The target is a glutaredoxin domain-containing protein from Tinduovirus TIN3, possibly a single domain of it. The site combines an exposed strand, a neighboring loop and parts of the flanking helices.

Target sequence: MKITVFTLPDCAPCSQVKADLNTLGLEFEEVPARENRERWESVVARFPSDRKTGLPCTLIEDGDRTNFIVGWYTGYKDAVKRMTNGE

The starting binder is a nanobody: QVQLVESGGGSVQAGGSLRLSCAASGQTSGIYYMGWFRQAPGKEREGVAALIVRSGRTYYADSVKGRFTVSLDNAKNTVYLQMNSLKPEDTALYYCAAWVNLSPNPSQLILRLYWGQGTQVTVSA

The predicted pose of the binder on its target:
Amino acid sequence: MKITVFTLPDCAPCSQVKADLNTLGLEFEEVPARENRERWESVVARFPSDRKTGLPCTLIEDGDRTNFIVGWYTGYKDAVKRMTNGE
Amino acid sequence: QVQLVESGGGSVQAGGSLRLSCAASGQTSGIYYMGWFRQAPGKEREGVAALIVRSGRTYYADSVKGRFTVSLDNAKNTVYLQMNSLKPEDTALYYCAAWVNLSPNPSQLILRLYWGQGTQVTVSA
Repeated sequence: MKITVFTLPDCAPCSQVKADLNTLGLEFEEVPARENRERWESVVARFPSDRKTGLPCTLIEDGDRTNFIVGWYTGYKDAVKRMTNGE
Repeated sequence: QVQLVESGGGSVQAGGSLRLSCAASGQTSGIYYMGWFRQAPGKEREGVAALIVRSGRTYYADSVKGRFTVSLDNAKNTVYLQMNSLKPEDTALYYCAAWVNLSPNPSQLILRLYWGQGTQVTVSA
């Protein structure tokens, strides 16, 4: 299982995402989107959205299962917990 | 759980047309986007076309604009890819994809991506 978080500098929702992942004891790769534009654009191209630049984004890859969460919201931690438990 | 079954692939000469179909079954009420990806040998899988189920708004890769059309039969949960003016570089394994929003709140996007098994498209010069 691989978790990647695309972030911006000085980003309060990004801090909340990282805090929730740390609380769950989940390892993740943080990828600053501005310094990694090609990688970021490659991922966004897989997920058509009216919110092209909505950051942070969390990509969760587990074998054939792929989940993509746009932003942070109340309930983010519970959603990630379900996904990492095979839900 | 969503299952996707593609059909309509085959061999055609350059300039020809093919129509791919993808039927979705299972828990289809949460499908937010449906669309198509393709992968040629030795290349990364790339997005081809997609649409938002509720609005019908569509997205296309630059390389297929004007030649390919994605459409949806909502009653059958079936997405189509009409491919016209086919070129040898369109040769690839074409995958149907569905993005299911797992959130009951439609303003929150918690997307799970489902894939079909793929259908081969081969375009001869």

Numbering runs sequentially along each chain, with no antibody scheme. All structures and outcomes here are computed predictions, untested by experiment.

At the start, the binder's CDR3 pairs with the target strand, with L109, L111 and L113 making backbone hydrogen bonds to target V70, F68 and T66. Binder Y33, I52, Y59 and W99 gather around the target stretch from R46 to D50. Every substitution is in the binder, and each design is built on the baseline, the best design so far.

We begin with L102->P and L109->I in CDR3. L102 only grazes target N67 and M83, while L109 packs on target V70 beside their backbone pairing. Against the baseline, this variant ranks far lower for predicted binding. It has no reliable pose. Proline could distort the loop, or isoleucine's branch could crowd the strand, but we cannot separate the two.

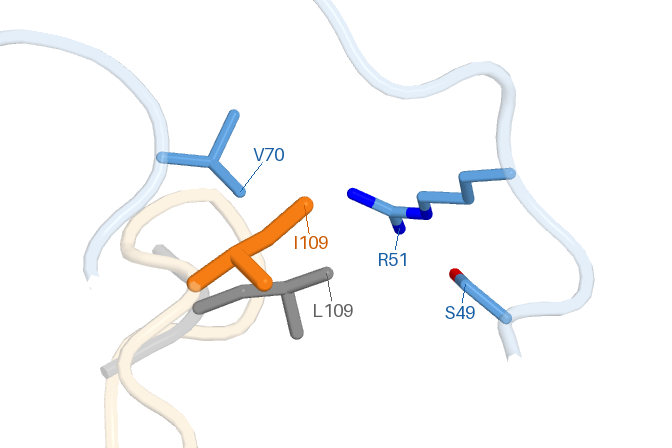
L109->I near target S49, R51 and V70, with the old side chain gray, the new one orange and target residues blue. In every panel, a dashed line is a polar contact in that particular model; the text counts only contacts that most of the models share.

The next design pairs L109->I with S107->E, where the serine's backbone hydrogen-bonds to target R51. The predicted verdict is an impaired binder. Glutamate might seem a natural partner for that arginine, but the complex is too uncertain to show a salt bridge, and either substitution could be responsible.

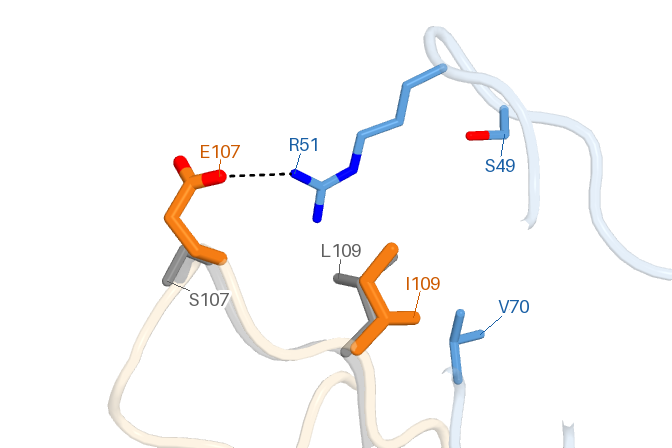
L109->I and S107->E with target S49, R51 and V70.

L102->F puts an aromatic ring where leucine brushes target N67 and M83. Predicted binding worsens. No dependable pose emerges, and the leucine's faint contacts do not explain the loss; it may matter more to the shape of CDR3.

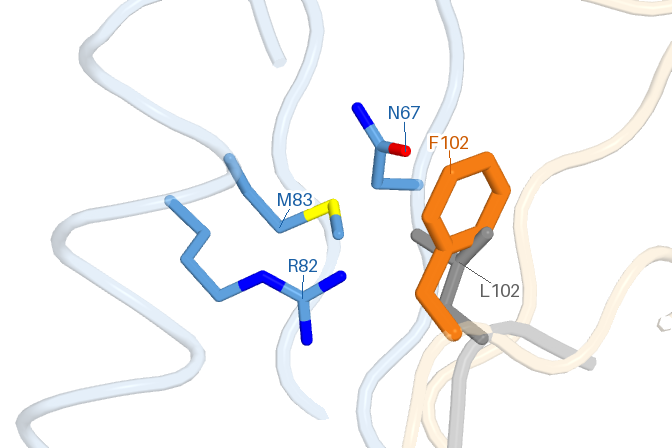
L102->F with target N67, R82 and M83.

Now L109->Q comes with R112->Q. L109 rests on target V70, while R112, also in CDR3, hydrogen-bonds to target N67 and the E87 backbone and lies against the like-charged target R65. The variant falls below the baseline in predicted binding. Its placement is uncertain, so we cannot tell whether lost packing or lost hydrogen bonds are the cost.

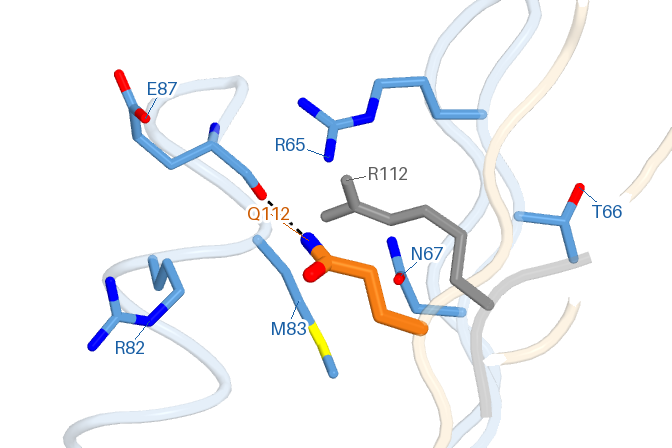
R112->Q with target R65, T66, N67, R82, M83 and E87.

L109->E alone replaces the leucine on target V70 with an acid. The prediction is a weaker binder. There is no trustworthy pose to inspect, but a carboxylate is plausibly a poor cover for a valine, even with target R51 nearby.

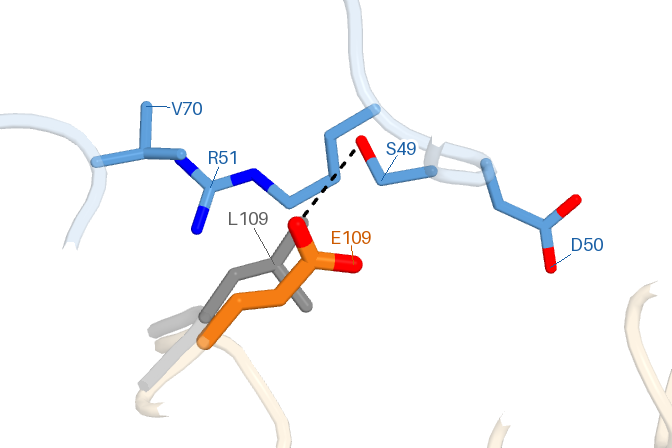
L109->E with target S49, D50, R51 and V70.

I110->Y alters the CDR3 residue nestled among target I69, Y73 and M83. Modelled binding declines. The complex is again poorly defined. I suspect this hydrophobic recess between strand and helix has no room for a long ring with a polar tip.

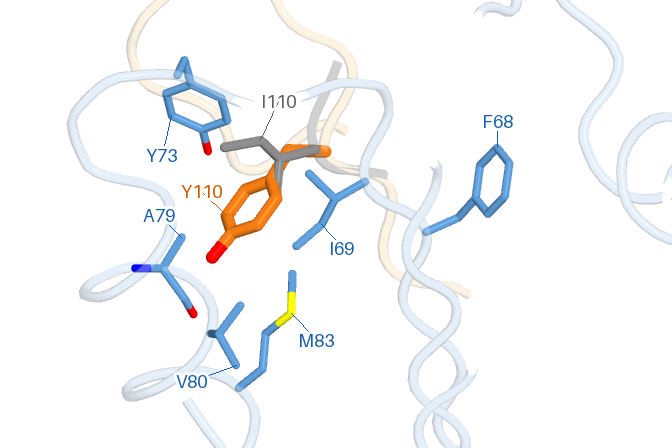
I110->Y with target F68, I69, Y73, A79, V80 and M83.

Next come Y32->E in CDR1 and Y59->I in CDR2. Y32 has no persistent contact with the target, and Y59 packs on target P48. This design ranks above the baseline for predicted binding and replaces it. E32 forms a salt bridge with target R51, while I59 keeps the proline contact. The backbone hydrogen bond to R51 passes from binder S107 to P106, and binder R54 comes near that like charge. The salt bridge is the appealing explanation, though neither substitution is tested alone.

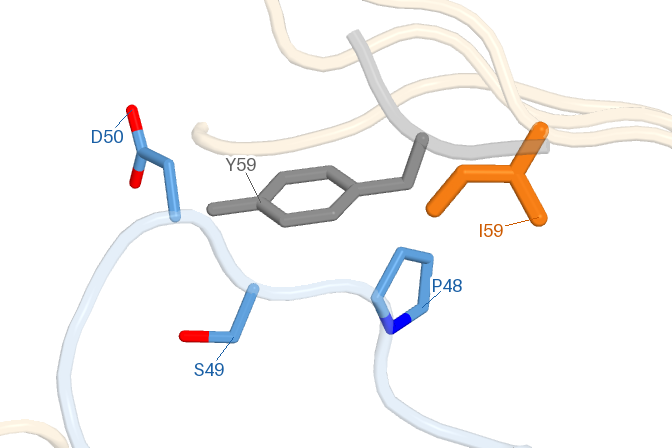
Y59->I with target P48, S49 and D50.

On this baseline, L109->I is combined with R112->H. L109 now packs on target R51 as well as V70, and R112 still bonds to target N67 and E87. The predicted verdict is a severely impaired binder. No convincing pose remains. Isoleucine at 109 is a recurring suspect, but histidine also lacks arginine's reach.

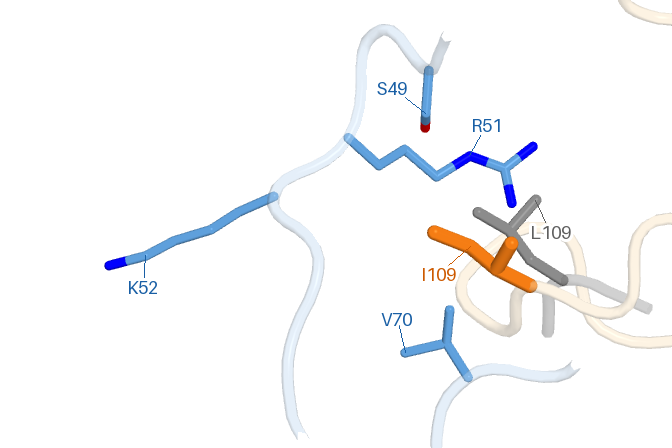
L109->I with target S49, R51, K52 and V70.

I59->K and L109->R put basic side chains where hydrophobic ones touch target P48 and target R51 and V70, respectively. Predicted binding improves, and both are carried forward. K59 hydrogen-bonds to the target S49 backbone. R109 keeps the strand pairing and packing and adds hydrogen bonds to target S49, T53 and the K52 backbone. It sits near the positive R51, although binder R54 no longer does. Arginine's aliphatic stem probably stands in for leucine while its tip reaches the polar loop, but the credit belongs to the pair.

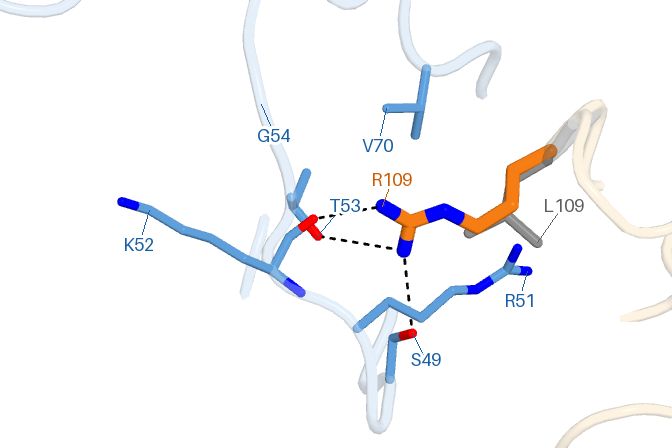
L109->R with target S49, R51, K52, T53, G54 and V70.

K59->Y and R109->I then replace the two side chains hydrogen-bonded to the target loop around S49. Compared with the baseline, predicted binding is far poorer. Y59 packs on target P48, I109 retains the pairing with V70 and the packing on it and R51, and binder Y33 gains a hydrogen bond to target D50. The polar contacts from 59 and 109 are gone, which likely accounts for part of the loss.

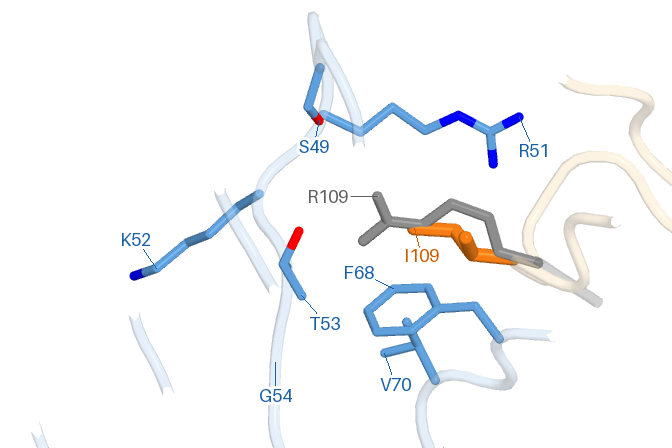
R109->I with target S49, R51, K52, T53, G54, F68 and V70.

Y33->A trims a CDR1 ring that packs on target P48 and, in the starting design, also bonded to the target loop's backbone. The prediction is a much better binder, which becomes the baseline. Alanine hardly reaches P48, but binder I52 now packs there, binder R57 hydrogen-bonds to the target S49 backbone, and binder S107 regains its bond to target R51. R109 gives up its bond to S49. My reading is that the tyrosine was keeping the loop from settling against CDR2.

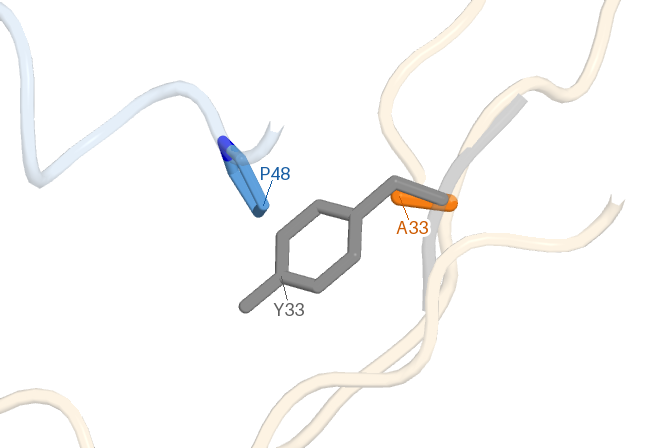
Y33->A with target P48.

R109->L restores the original leucine where arginine packs on target R51 and V70 and hydrogen-bonds to T53. Computed binding worsens. Leucine keeps the packing and backbone pairing but cannot bond to T53. Binder I110 and L111 lose their packing on target A79 and F68, while binder A33 gains contact with target P48 and K59 with the target A45 backbone. This isolates arginine's advantage, which probably comes from anchoring the loop and helping to seat CDR3.

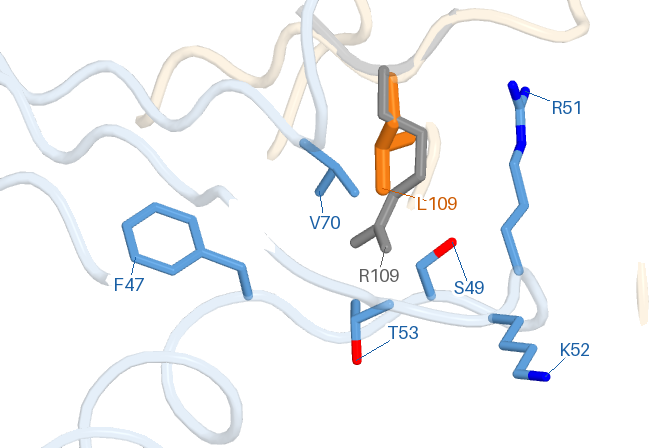
R109->L with target F47, S49, R51, K52, T53 and V70.

A50->W enlarges a CDR2 residue lying against target P48. The variant ranks about level with the baseline for predicted binding, so alanine stays. Tryptophan packs on the same proline, as does binder A33 now. The bulk seems to fit without finding any new partner.

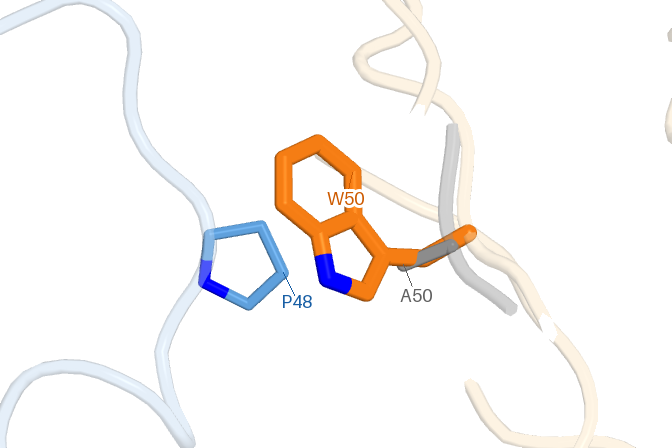
A50->W with target P48.

P106->L and L113->Y change two CDR3 residues that engage target R51 and T66, respectively, through their backbones. The predicted verdict is a much weaker binder. Y113 keeps its pairing, packs on target R46, F47 and T66, and bonds to the R46 backbone. However, L106 loses the hydrogen bond to R51, and binder I110 leaves target A79. Proline may have been shaping the turn, or tyrosine may displace the strand.

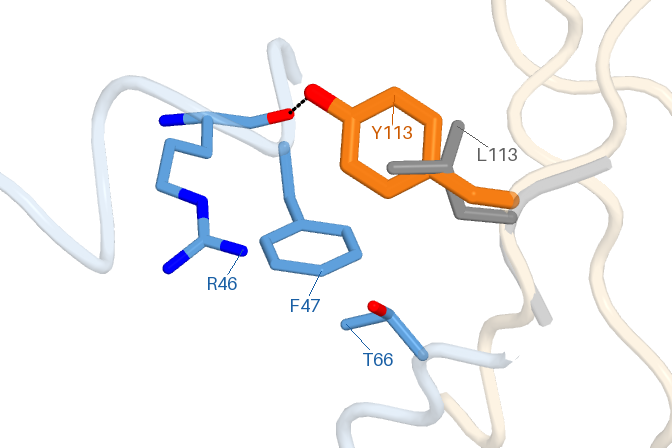
L113->Y with target R46, F47 and T66.

R112->Q is now made alone, at the arginine that contacts target R65, N67 and E87. Predicted binding holds, and the baseline is unchanged. Glutamine still packs on and hydrogen-bonds to N67, and binder L111 adds a backbone bond there, while binder R57 loses its bond to target S49. Relief from R65's charge may offset losing E87. This also casts suspicion on L109->Q in the earlier pair, although that baseline differed.

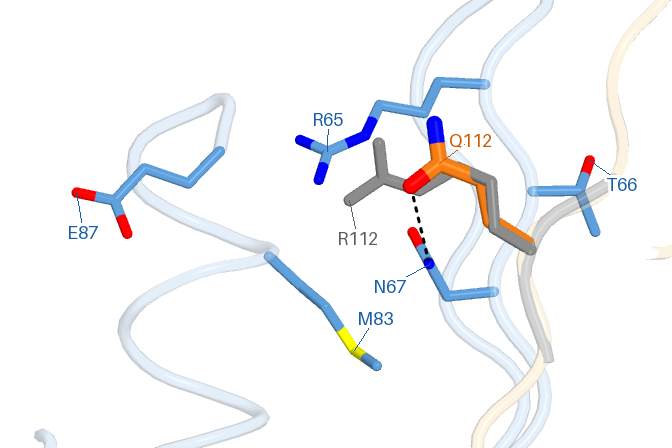
R112->Q with target R65, T66, N67, M83 and E87.

N101->Y and L111->F bring rings into CDR3, where N101 skims target R51 and L111 packs on target F47 and F68. This variant ranks far below the baseline for predicted binding. Both rings press on R51, and F111 keeps F68 but loses F47. Binder E32 and A33 gain loop contacts, yet binder P106 and S107 lose their hydrogen bonds to R51, and R57 its bond to target S49. Crowding around R51 is the likely problem, and either ring could cause it.

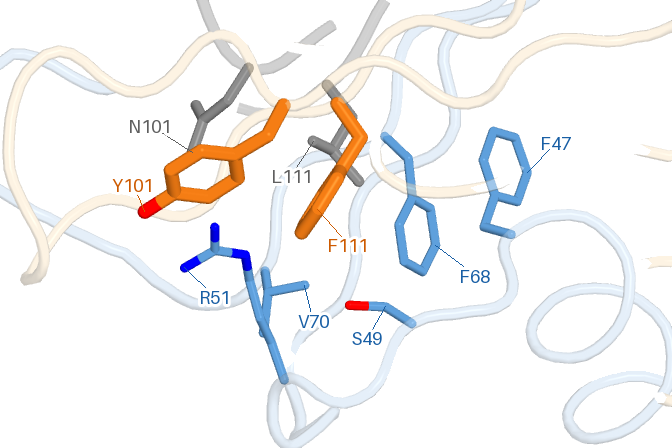
L111->F and N101->Y with target F47, S49, R51, F68 and V70.

The best design overall carries Y32->E, Y33->A, Y59->K and L109->R. It has a confidently modelled interface and far better predicted binding than the start.

Final sequence: QVQLVESGGGSVQAGGSLRLSCAASGQTSGIEAMGWFRQAPGKEREGVAALIVRSGRTKYADSVKGRFTVSLDNAKNTVYLQMNSLKPEDTALYYCAAWVNLSPNPSQRILRLYWGQGTQVTVSA

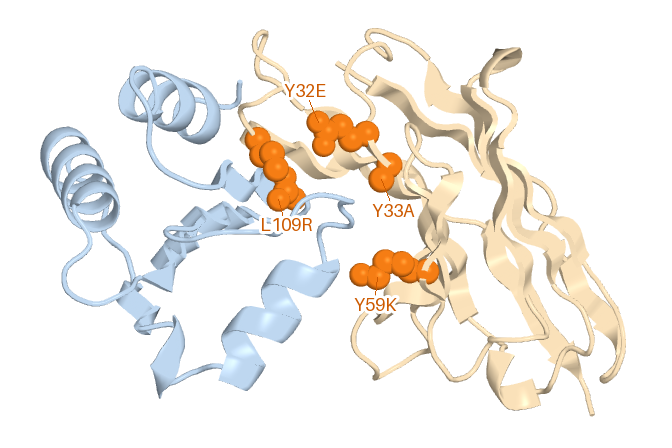
The final complex, with the target pale blue, the binder pale orange and side chains that differ from the start as orange spheres.

For this target, the predictions favor a CDR3 whose backbone at 109, 111 and 113 pairs with target V70, F68 and T66. Position 109 does best with arginine, covering V70 while reaching T53. Glutamate does poorly there, as does every design with isoleucine. Aliphatic side chains suit 110, against target I69, Y73 and A79, and 111, against F47 and F68. At 112, either arginine or glutamine can serve target N67.

The target loop appears to want room and polar partners. That means a small residue at binder 33, with A50, I52 and W99 around target P48, and S55 and R57 engaging target D50. Target R51 is met by an acid at 32 and the backbone of P106 and S107. Lysine at 59 is retained, but its own contribution is unproven. The predictions argue against aromatic rings at 33, 102 and 110 and, less certainly because those substitutions came in pairs, against added bulk around R51 or replacing P106.